# Reading a minibinder interface on a transposon Pol protein

The surface covered by this binder was mostly helical, a patch of nonpolar side chains bordered by charged ones. It belonged to the retrovirus-related Pol polyprotein from transposon TNT 1-94 of rosids, and the sequence used may represent a single domain.

Target sequence: MKEGEKVNEYFAKALTIANKMKAHEERMGQNVIVEKILRSMTPRLDYVVYSIEESNNVDMMTTDELQSSLLVHEQRMNCHSGNEGMNNL

Starting binder, 88 residues: SLSAYDRFDIRLRKSILKLFDEAIDFAKKNFGDEAKKIQKVKNKFVKGEAIEKDADELASTLKSIKGLSSFFAEKLVSQFQWLILVNQ

Co-folded model of the target and the binder:
Amino acid sequence: MKEGEKVNEYFAKALTIANKMKAHEERMGQNVIVEKILRSMTPRLDYVVYSIEESNNVDMMTTDELQSSLLVHEQRMNCHSGNEGMNNL
Amino acid sequence: SLSAYDRFDIRLRKSILKLFDEAIDFAKKNFGDEAKKIQKVKNKFVKGEAIEKDADELASTLKSIKGLSSFFAEKLVSQFQWLILVNQ
Repeated sequence: MKEGEKVNEYFAKALTIANKMKAHEERMGQNVIVEKILRSMTPRLDYVVYSIEESNNVDMMTTDELQSSLLVHEQRMNCHSGNEGMNNL
Repeated sequence: SLSAYDRFDIRLRKSILKLFDEAIDFAKKNFGDEAKKIQKVKNKFVKGEAIEKDADELASTLKSIKGLSSFFAEKLVSQFQWLILVNQ
């Protein structure tokens, strides 16, 4: 995941490629997709990733559940704009 | 112990190397320049230097090889795209 890339942008790319692989006989379980996406998040999302892993059994987590949780946390972070010590609320 | 992702990644990396070699062997017969281009992308992948642009070049090169299955070409490109998106 690139620095500054939105979660929806990254998720769309990852799922598009996963669907192409599935169409060409390389299926990934949702648990594999979920784990990979969590490992590929940028450092600014580290707390969110930790929180998700502590609150969930990621082996049973769906991609929809992961996306929803990441978007909620990303929106809260963007609303505060405090990732480098600035708070503009 | 290895996670489900780690086991999948190991298997997928073995799969993609086999697909690269099959594409190169097919191309060597009548498409020597394309075979060299595919080998170059494979070498970048193995070194961990492959980027998204290399996926575009790989796709274009494979499409130019008459007689190569489009199913096979898309299989290789999609596995390559995944591995460079998430782990390279």

All structures and effects on binding described here were computed, and none has been tested experimentally.

The binder initially laid helices 1 and 4 across the target's A14, I17, M21, M28 and V32, with target residues such as H24, E26, K36 and R39 around them. At each step, a script made one or two replacements in the best design so far, the incumbent.

## Step 1: Y5→W/S78→E

In binder helix 1, Y5 rested against target E35, K36 and R39 and hydrogen-bonded to K36. In helix 4, S78 lay against target K20 and M21. When Y5→W/S78→E was applied, predicted binding weakened greatly, and the starting design remained the incumbent. The model could not place the binder reliably, so neither replacement could be blamed individually.

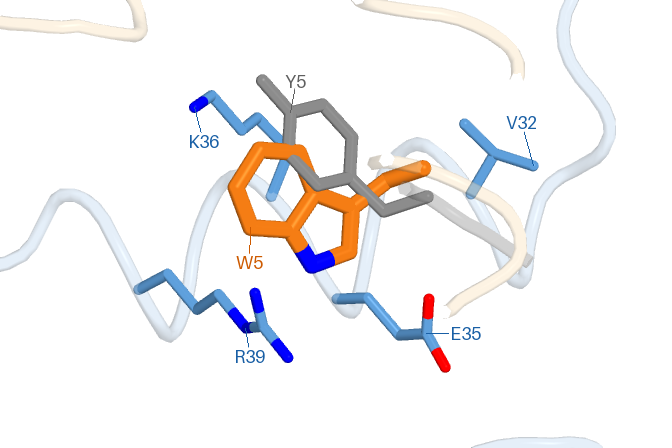
Y5→W beside target V32, E35, K36 and R39, with the old side chain gray, the new one orange and target residues blue. Only one of the repeated predictions is pictured each time, with dashes for its possible hydrogen bonds; the text goes by what most predictions agree on, which may be fewer bonds.

## Step 2: L12→W/E52→A

L12, in helix 1, touched target M21 and E26, while E52, in helix 3, formed a salt bridge with target K13. Once L12→W/E52→A was introduced, the computed verdict was impairment, and the pair was dropped. W12 met target M21 and M28, A52 lost the bridge, and binder F8 and R11 both let go of target E26. The bulky indole may have displaced its neighbors, although the missing bridge could also account for the loss.

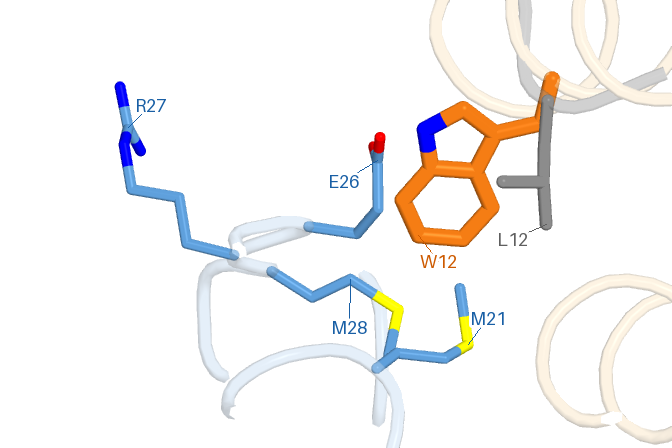
L12→W with target M21, E26, R27 and M28.

## Step 3: D21→N/I51→T

Neither the binder's D21, in helix 1, nor its loop residue I51 touched the target consistently. The verdict on D21→N/I51→T was improved predicted binding, and this design became the incumbent. The new residues also stayed off the target, so contacts did not explain the gain.

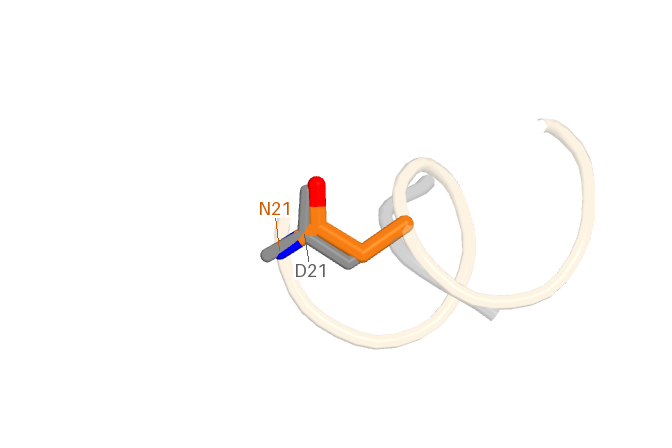
D21→N, with no target residue close enough to draw.

## Step 4: E52→A/Q79→Y

Binder E52 now bridged to target K2 and K13, and Q79, in helix 4, leaned on target E26. In a word, the prediction for E52→A/Q79→Y was worse, and the incumbent stayed. Y79 reached target M21 and hydrogen-bonded to E26, but A52 made no lasting contact, and nearby helix 4 packing thinned. Both pairs containing E52→A had lost ground, suggesting that the acid mattered without proving it.

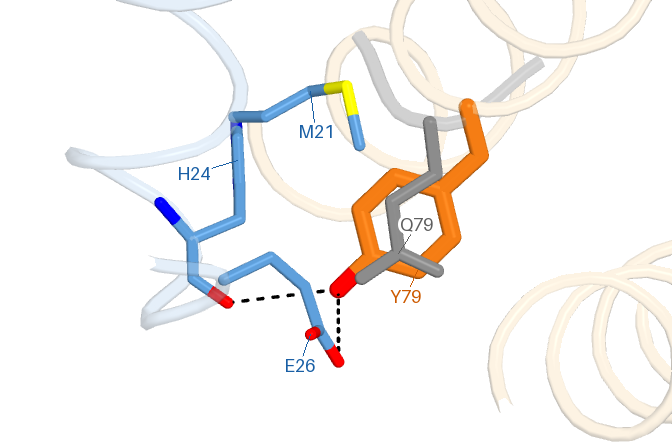
Q79→Y with target M21, H24 and E26.

## Step 5: E34→K/V46→L

E34 and V46 sat in binder helix 2, without stable target contacts. Assessed with E34→K/V46→L, the binder was predicted to perform like the incumbent, and the pair was not kept. Both new residues remained outside the interface, which probably explained why even a charge reversal was tolerated.

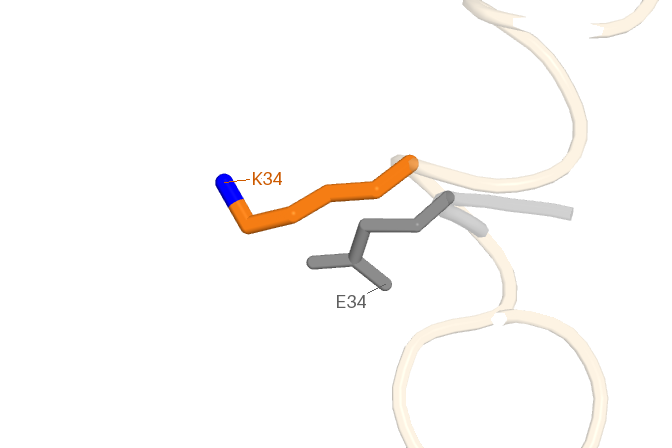
E34→K, with no target residue near enough to show.

## Step 6: D9→E/V46→L

D9, in helix 1, formed a salt bridge with target K36, while binder V46 had no regular partner on the target. With D9→E/V46→L, the modelled binder gripped the target far better, and both replacements were carried forward. E9 only grazed K36 and L46 stayed clear, leaving no contact to explain the gain. Glutamate suits helices better than aspartate, and V46→L had been part of a neutral pair, so position 9 was the likelier source, though it was not isolated.

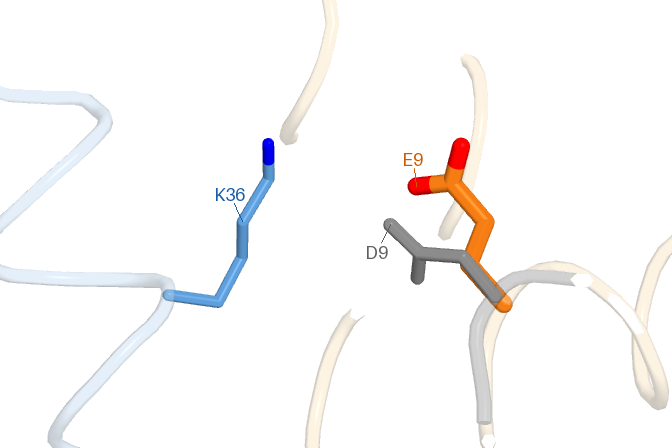
D9→E beside target K36.

## Step 7: L85→M

L85, in helix 4, nestled among target Y10, K13, A14 and I17. When L85→M was applied, the modelled interaction weakened, so leucine stayed. Methionine kept Y10, A14 and I17 but traded K13 for K36. Leucine's compact, branched shape probably fitted this site better than a flexible, unbranched chain.

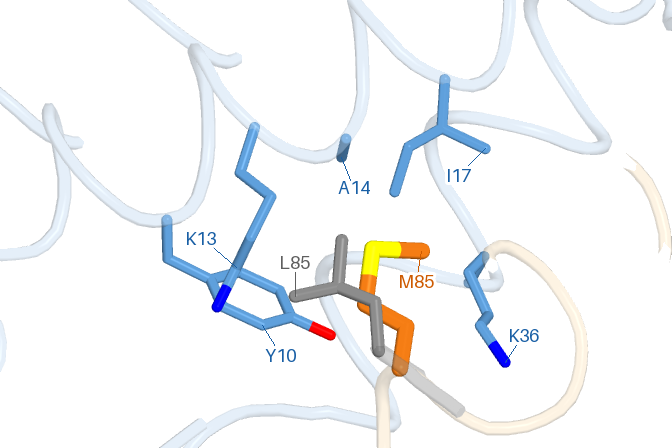
L85→M among target Y10, K13, A14, I17 and K36.

## Step 8: E9→P

Binder E9 made only glancing contact with target K36. With E9→P introduced, the verdict for predicted binding was severe impairment, and it was rejected. P9 had no consistent contact, while binder Q79 lost target E26 and binder L85 lost target I17. Proline lacks the amide hydrogen needed for helical bonding, so it may have distorted helix 1 and shifted the wider interface.

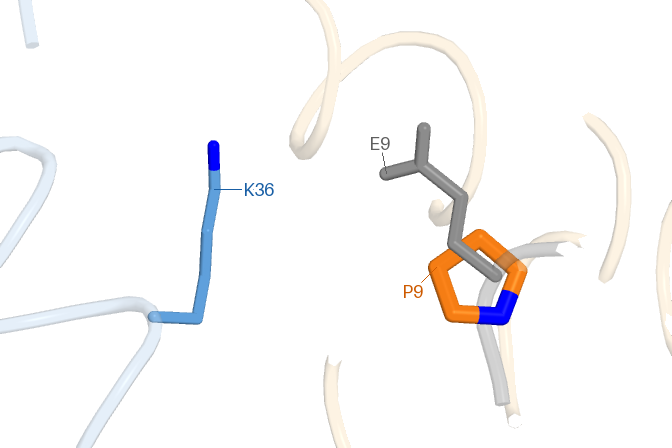
E9→P near target K36.

## Step 9: K75→R/Q79→L

In helix 4, K75 lay on target H24 and bridged to E25, while Q79 touched target M21 and E26. The verdict on K75→R/Q79→L was essentially unchanged predicted binding, and the incumbent held. R75 kept H24, hydrogen-bonded to the backbone of H24 and E25, and bridged to E26. L79 retained the glutamine's partners. Preserving the positive charge and the packing seemed sufficient, and extra hydrogen bonds brought no evident net benefit.

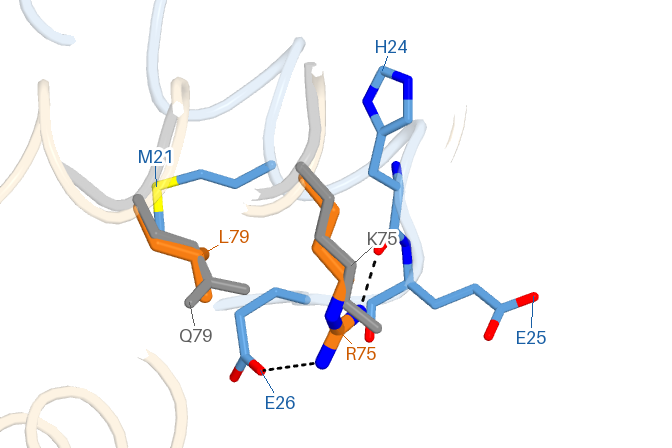
K75→R/Q79→L with target M21, H24, E25 and E26.

## Step 10: Y5→E/E9→S

Binder Y5 now packed against target V32, E35 and K36, with a backbone hydrogen bond to E35, and binder E9 brushed target K36. The computed result of Y5→E/E9→S could be summed up as much worse, and the pair was discarded. E5 kept the tyrosine's partners and added a salt bridge to target R39, while S9 made no lasting contact. Losing the aromatic ring, or accepting serine's weaker helix preference, may have outweighed that bridge.

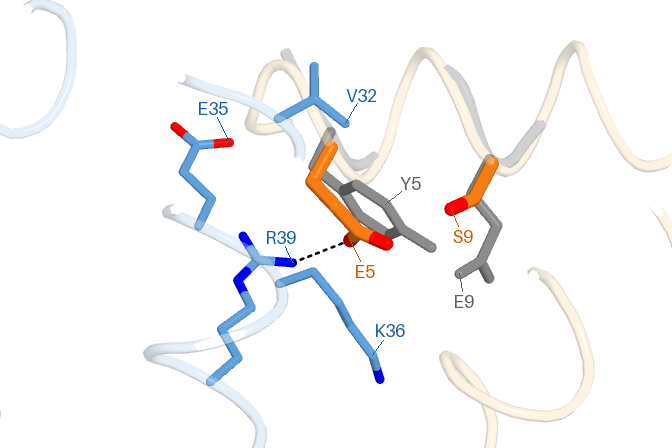
Y5→E/E9→S with target V32, E35, K36 and R39.

## Step 11: S78→I

The binder's small S78 sat against target K20 and M21. On assessment, S78→I was predicted to underperform the incumbent by a wide margin, and serine was retained. I78 additionally touched target H24, but binder Q79 lost target E26. A side chain that branches next to the backbone may have held helix 4 away from its preferred seat.

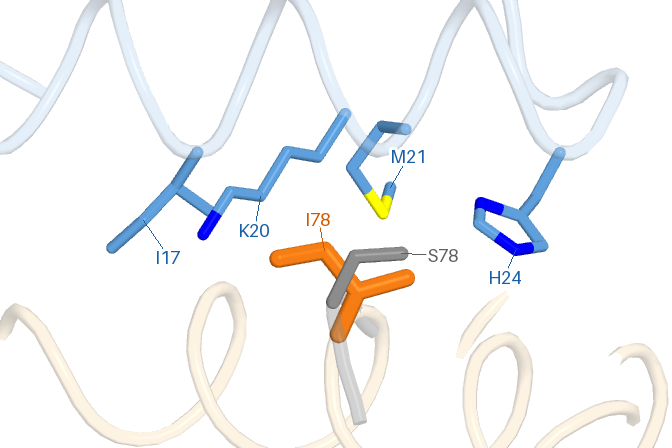
S78→I with target I17, K20, M21 and H24.

## Step 12: L12→I/Q88→L

Binder L12 packed against target M21 and E26, and the terminal Q88 shared a backbone-to-backbone hydrogen bond with target M1. With L12→I/Q88→L, the predicted grip was poorer, and neither replacement was kept. I12 had the same partners as leucine, whereas L88 lost its hold on the target. Either a looser tail or isoleucine's different branching could have been responsible.

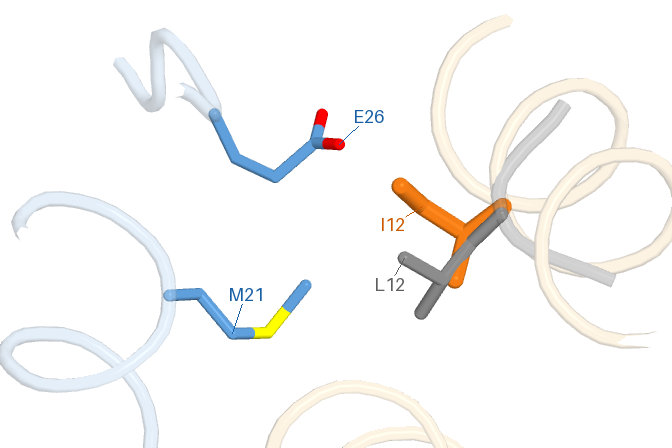
L12→I with target M21 and E26.

## Step 13: V86→P

V86, at the end of helix 4, rested on target K36. When V86→P was applied, computed binding persisted about unchanged, and the incumbent stayed. P86 moved to target S40, making packing contact and a backbone hydrogen bond, and binder Q88 bonded to the backbone of target R39. Proline was probably tolerable here because so little helix remained to disrupt.

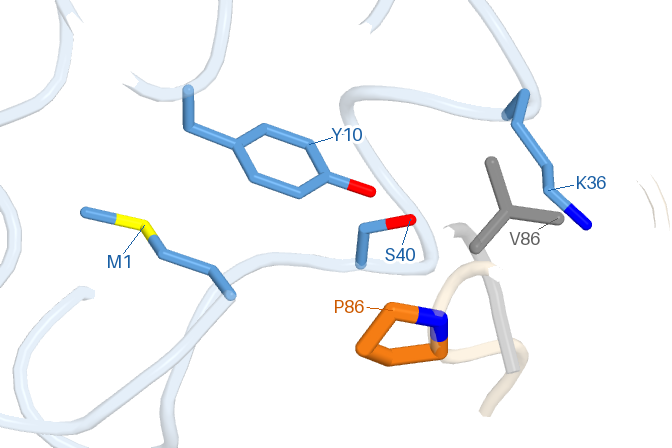
V86→P with target M1, Y10, K36 and S40.

## Step 14: V86→M

The incumbent's V86 still had target K36 as its packing partner. When V86→M was introduced, the predicted verdict was improvement, giving a new incumbent. M86 packed against K36 and made a backbone hydrogen bond to it, while binder Q88 settled on target K2. The longer, flexible side chain may have lain more comfortably along the lysine's hydrocarbon stem and helped seat the tail.

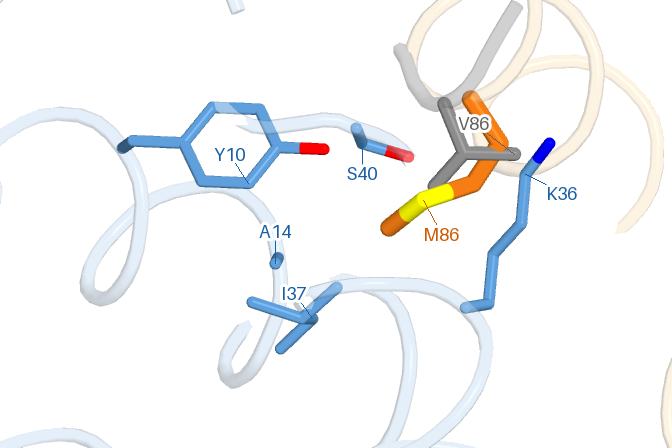
V86→M with target Y10, A14, K36, I37 and S40.

## Step 15: S78→W/Q88→D

Binder S78 touched target K20 and M21, and binder Q88 lay against target K2. The modelled verdict on S78→W/Q88→D was reduced binding, so the pair was set aside. W78 exchanged M21 for I17, and D88 merely skimmed target K36 and S40. Binder E52 also lost its bridge to target K13. Crowding at position 78 was plausible, but the altered tail could have contributed.

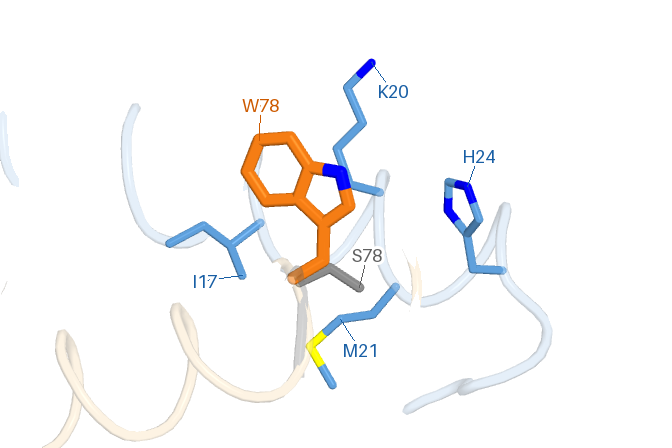
S78→W with target I17, K20, M21 and H24.

## Step 16: Y5→D/F8→V

In helix 1, Y5 covered target V32, E35 and K36, and F8 covered target E26, M28 and V32. Put briefly, Y5→D/F8→V was expected to bind worse, and it was not adopted. D5 bridged to target R39 but sat near the like charge of E35, while V8 no longer reached E26. Repulsion and the loss of aromatic surface were both reasonable explanations.

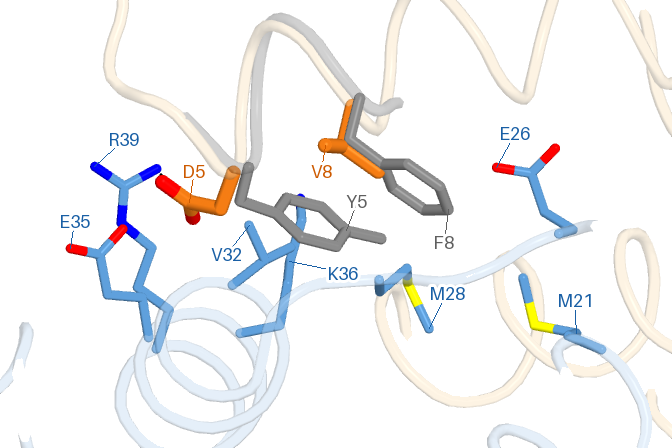
Y5→D/F8→V with target M21, E26, M28, V32, E35, K36 and R39.

## Step 17: Y5→F

Binder Y5 lay across target V32, E35 and K36, with its backbone hydrogen bond to E35. Assessed with Y5→F, the binder fell far below the incumbent in predicted binding, and tyrosine stayed. F5 shifted from V32 toward R39 and lacked that bond, and binder S3 lost its own hydrogen bond to target E35. Only a hydroxyl had been removed, suggesting that it helped position the ring among these charged residues.

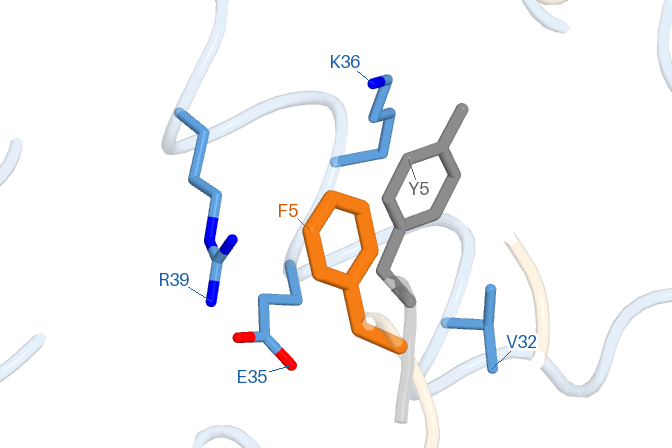
Y5→F with target V32, E35, K36 and R39.

## Step 18: R11→M

R11, in helix 1, formed a salt bridge with target E26. With R11→M, the binder was predicted to grip far less well, and the replacement was rejected. M11 scarcely reached E26, and binder Q79 lost target M21. Methionine offered length without charge, so the broken ion pair was the likely cause.

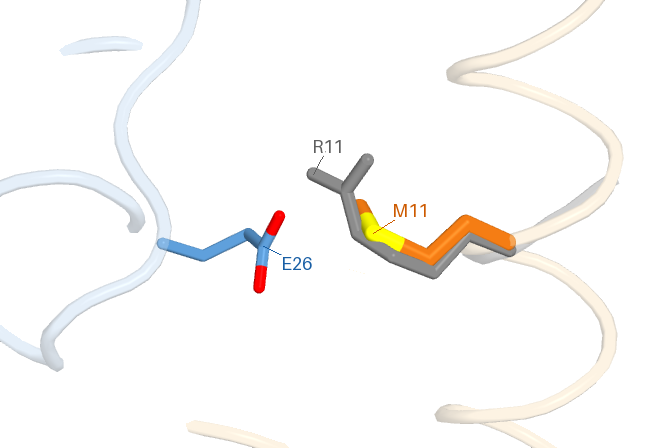
R11→M beside target E26.

## Step 19: Q81→Y

Q81, in helix 4, packed against target I17. When Q81→Y was applied, predicted binding weakened sharply, and the incumbent stood. Y81 hardly touched I17, and the salt bridges from binder E52 and K75 to target K13 and E25 disappeared. The rigid ring may have been unable to lie where glutamine did, unsettling the binder more widely.

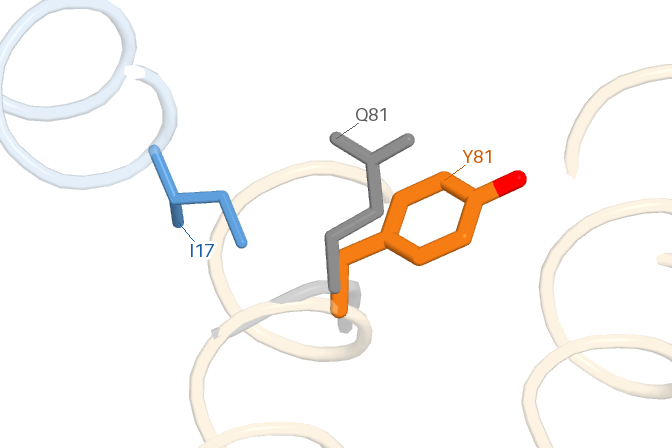
Q81→Y beside target I17.

## What this target wants from a binder

The best design came from step 14 and carried D9→E/D21→N/V46→L/I51→T/V86→M. Its modelled interface was confident, and its predicted binding was far better than that of the starting design.

Final sequence: SLSAYDRFEIRLRKSILKLFNEAIDFAKKNFGDEAKKIQKVKNKFLKGEATEKDADELASTLKSIKGLSSFFAEKLVSQFQWLILMNQ

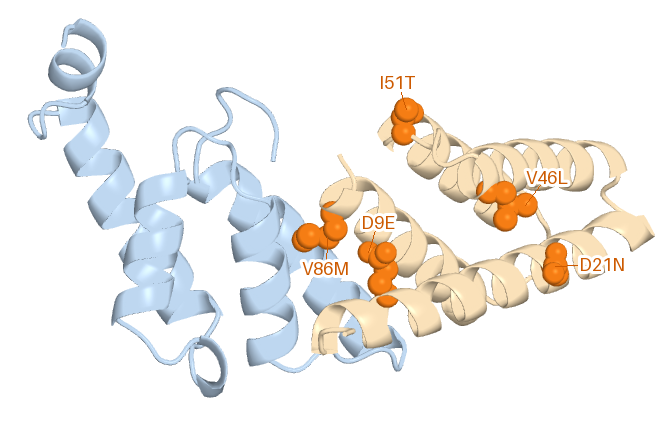
The whole final complex, with the target pale blue, the binder pale orange and side chains that differ from the start as orange spheres.

The predictions favored a closely fitted nonpolar center. Binder W82, never varied, covered target A14, I17, M21 and M28, flanked by binder F8, L12 and L85. Leucine was preferred to methionine at 85, while methionine beat valine at 86, against target K36. Small serine at 78 and flexible glutamine at 81 fared better than the larger residues tried there.

Around that center, the models favored tyrosine specifically at binder position 5, against target V32, E35 and K36, and arginine at 11, opposite target E26. The best design also paired binder D6 with target R39, binder E52 with target K13 and binder K75 with target E25, although those charges were never tested alone. Glutamate at 9 belonged to the largest gain despite its minimal contact.

The predictions argued against proline within helix 1, added bulk at 78 or 81, and removal of the hydroxyl at 5 or the charge at 11. They also cautioned against judging a replacement by its new contacts, since several poorer designs gained some, and some gains came from residues that hardly met the target.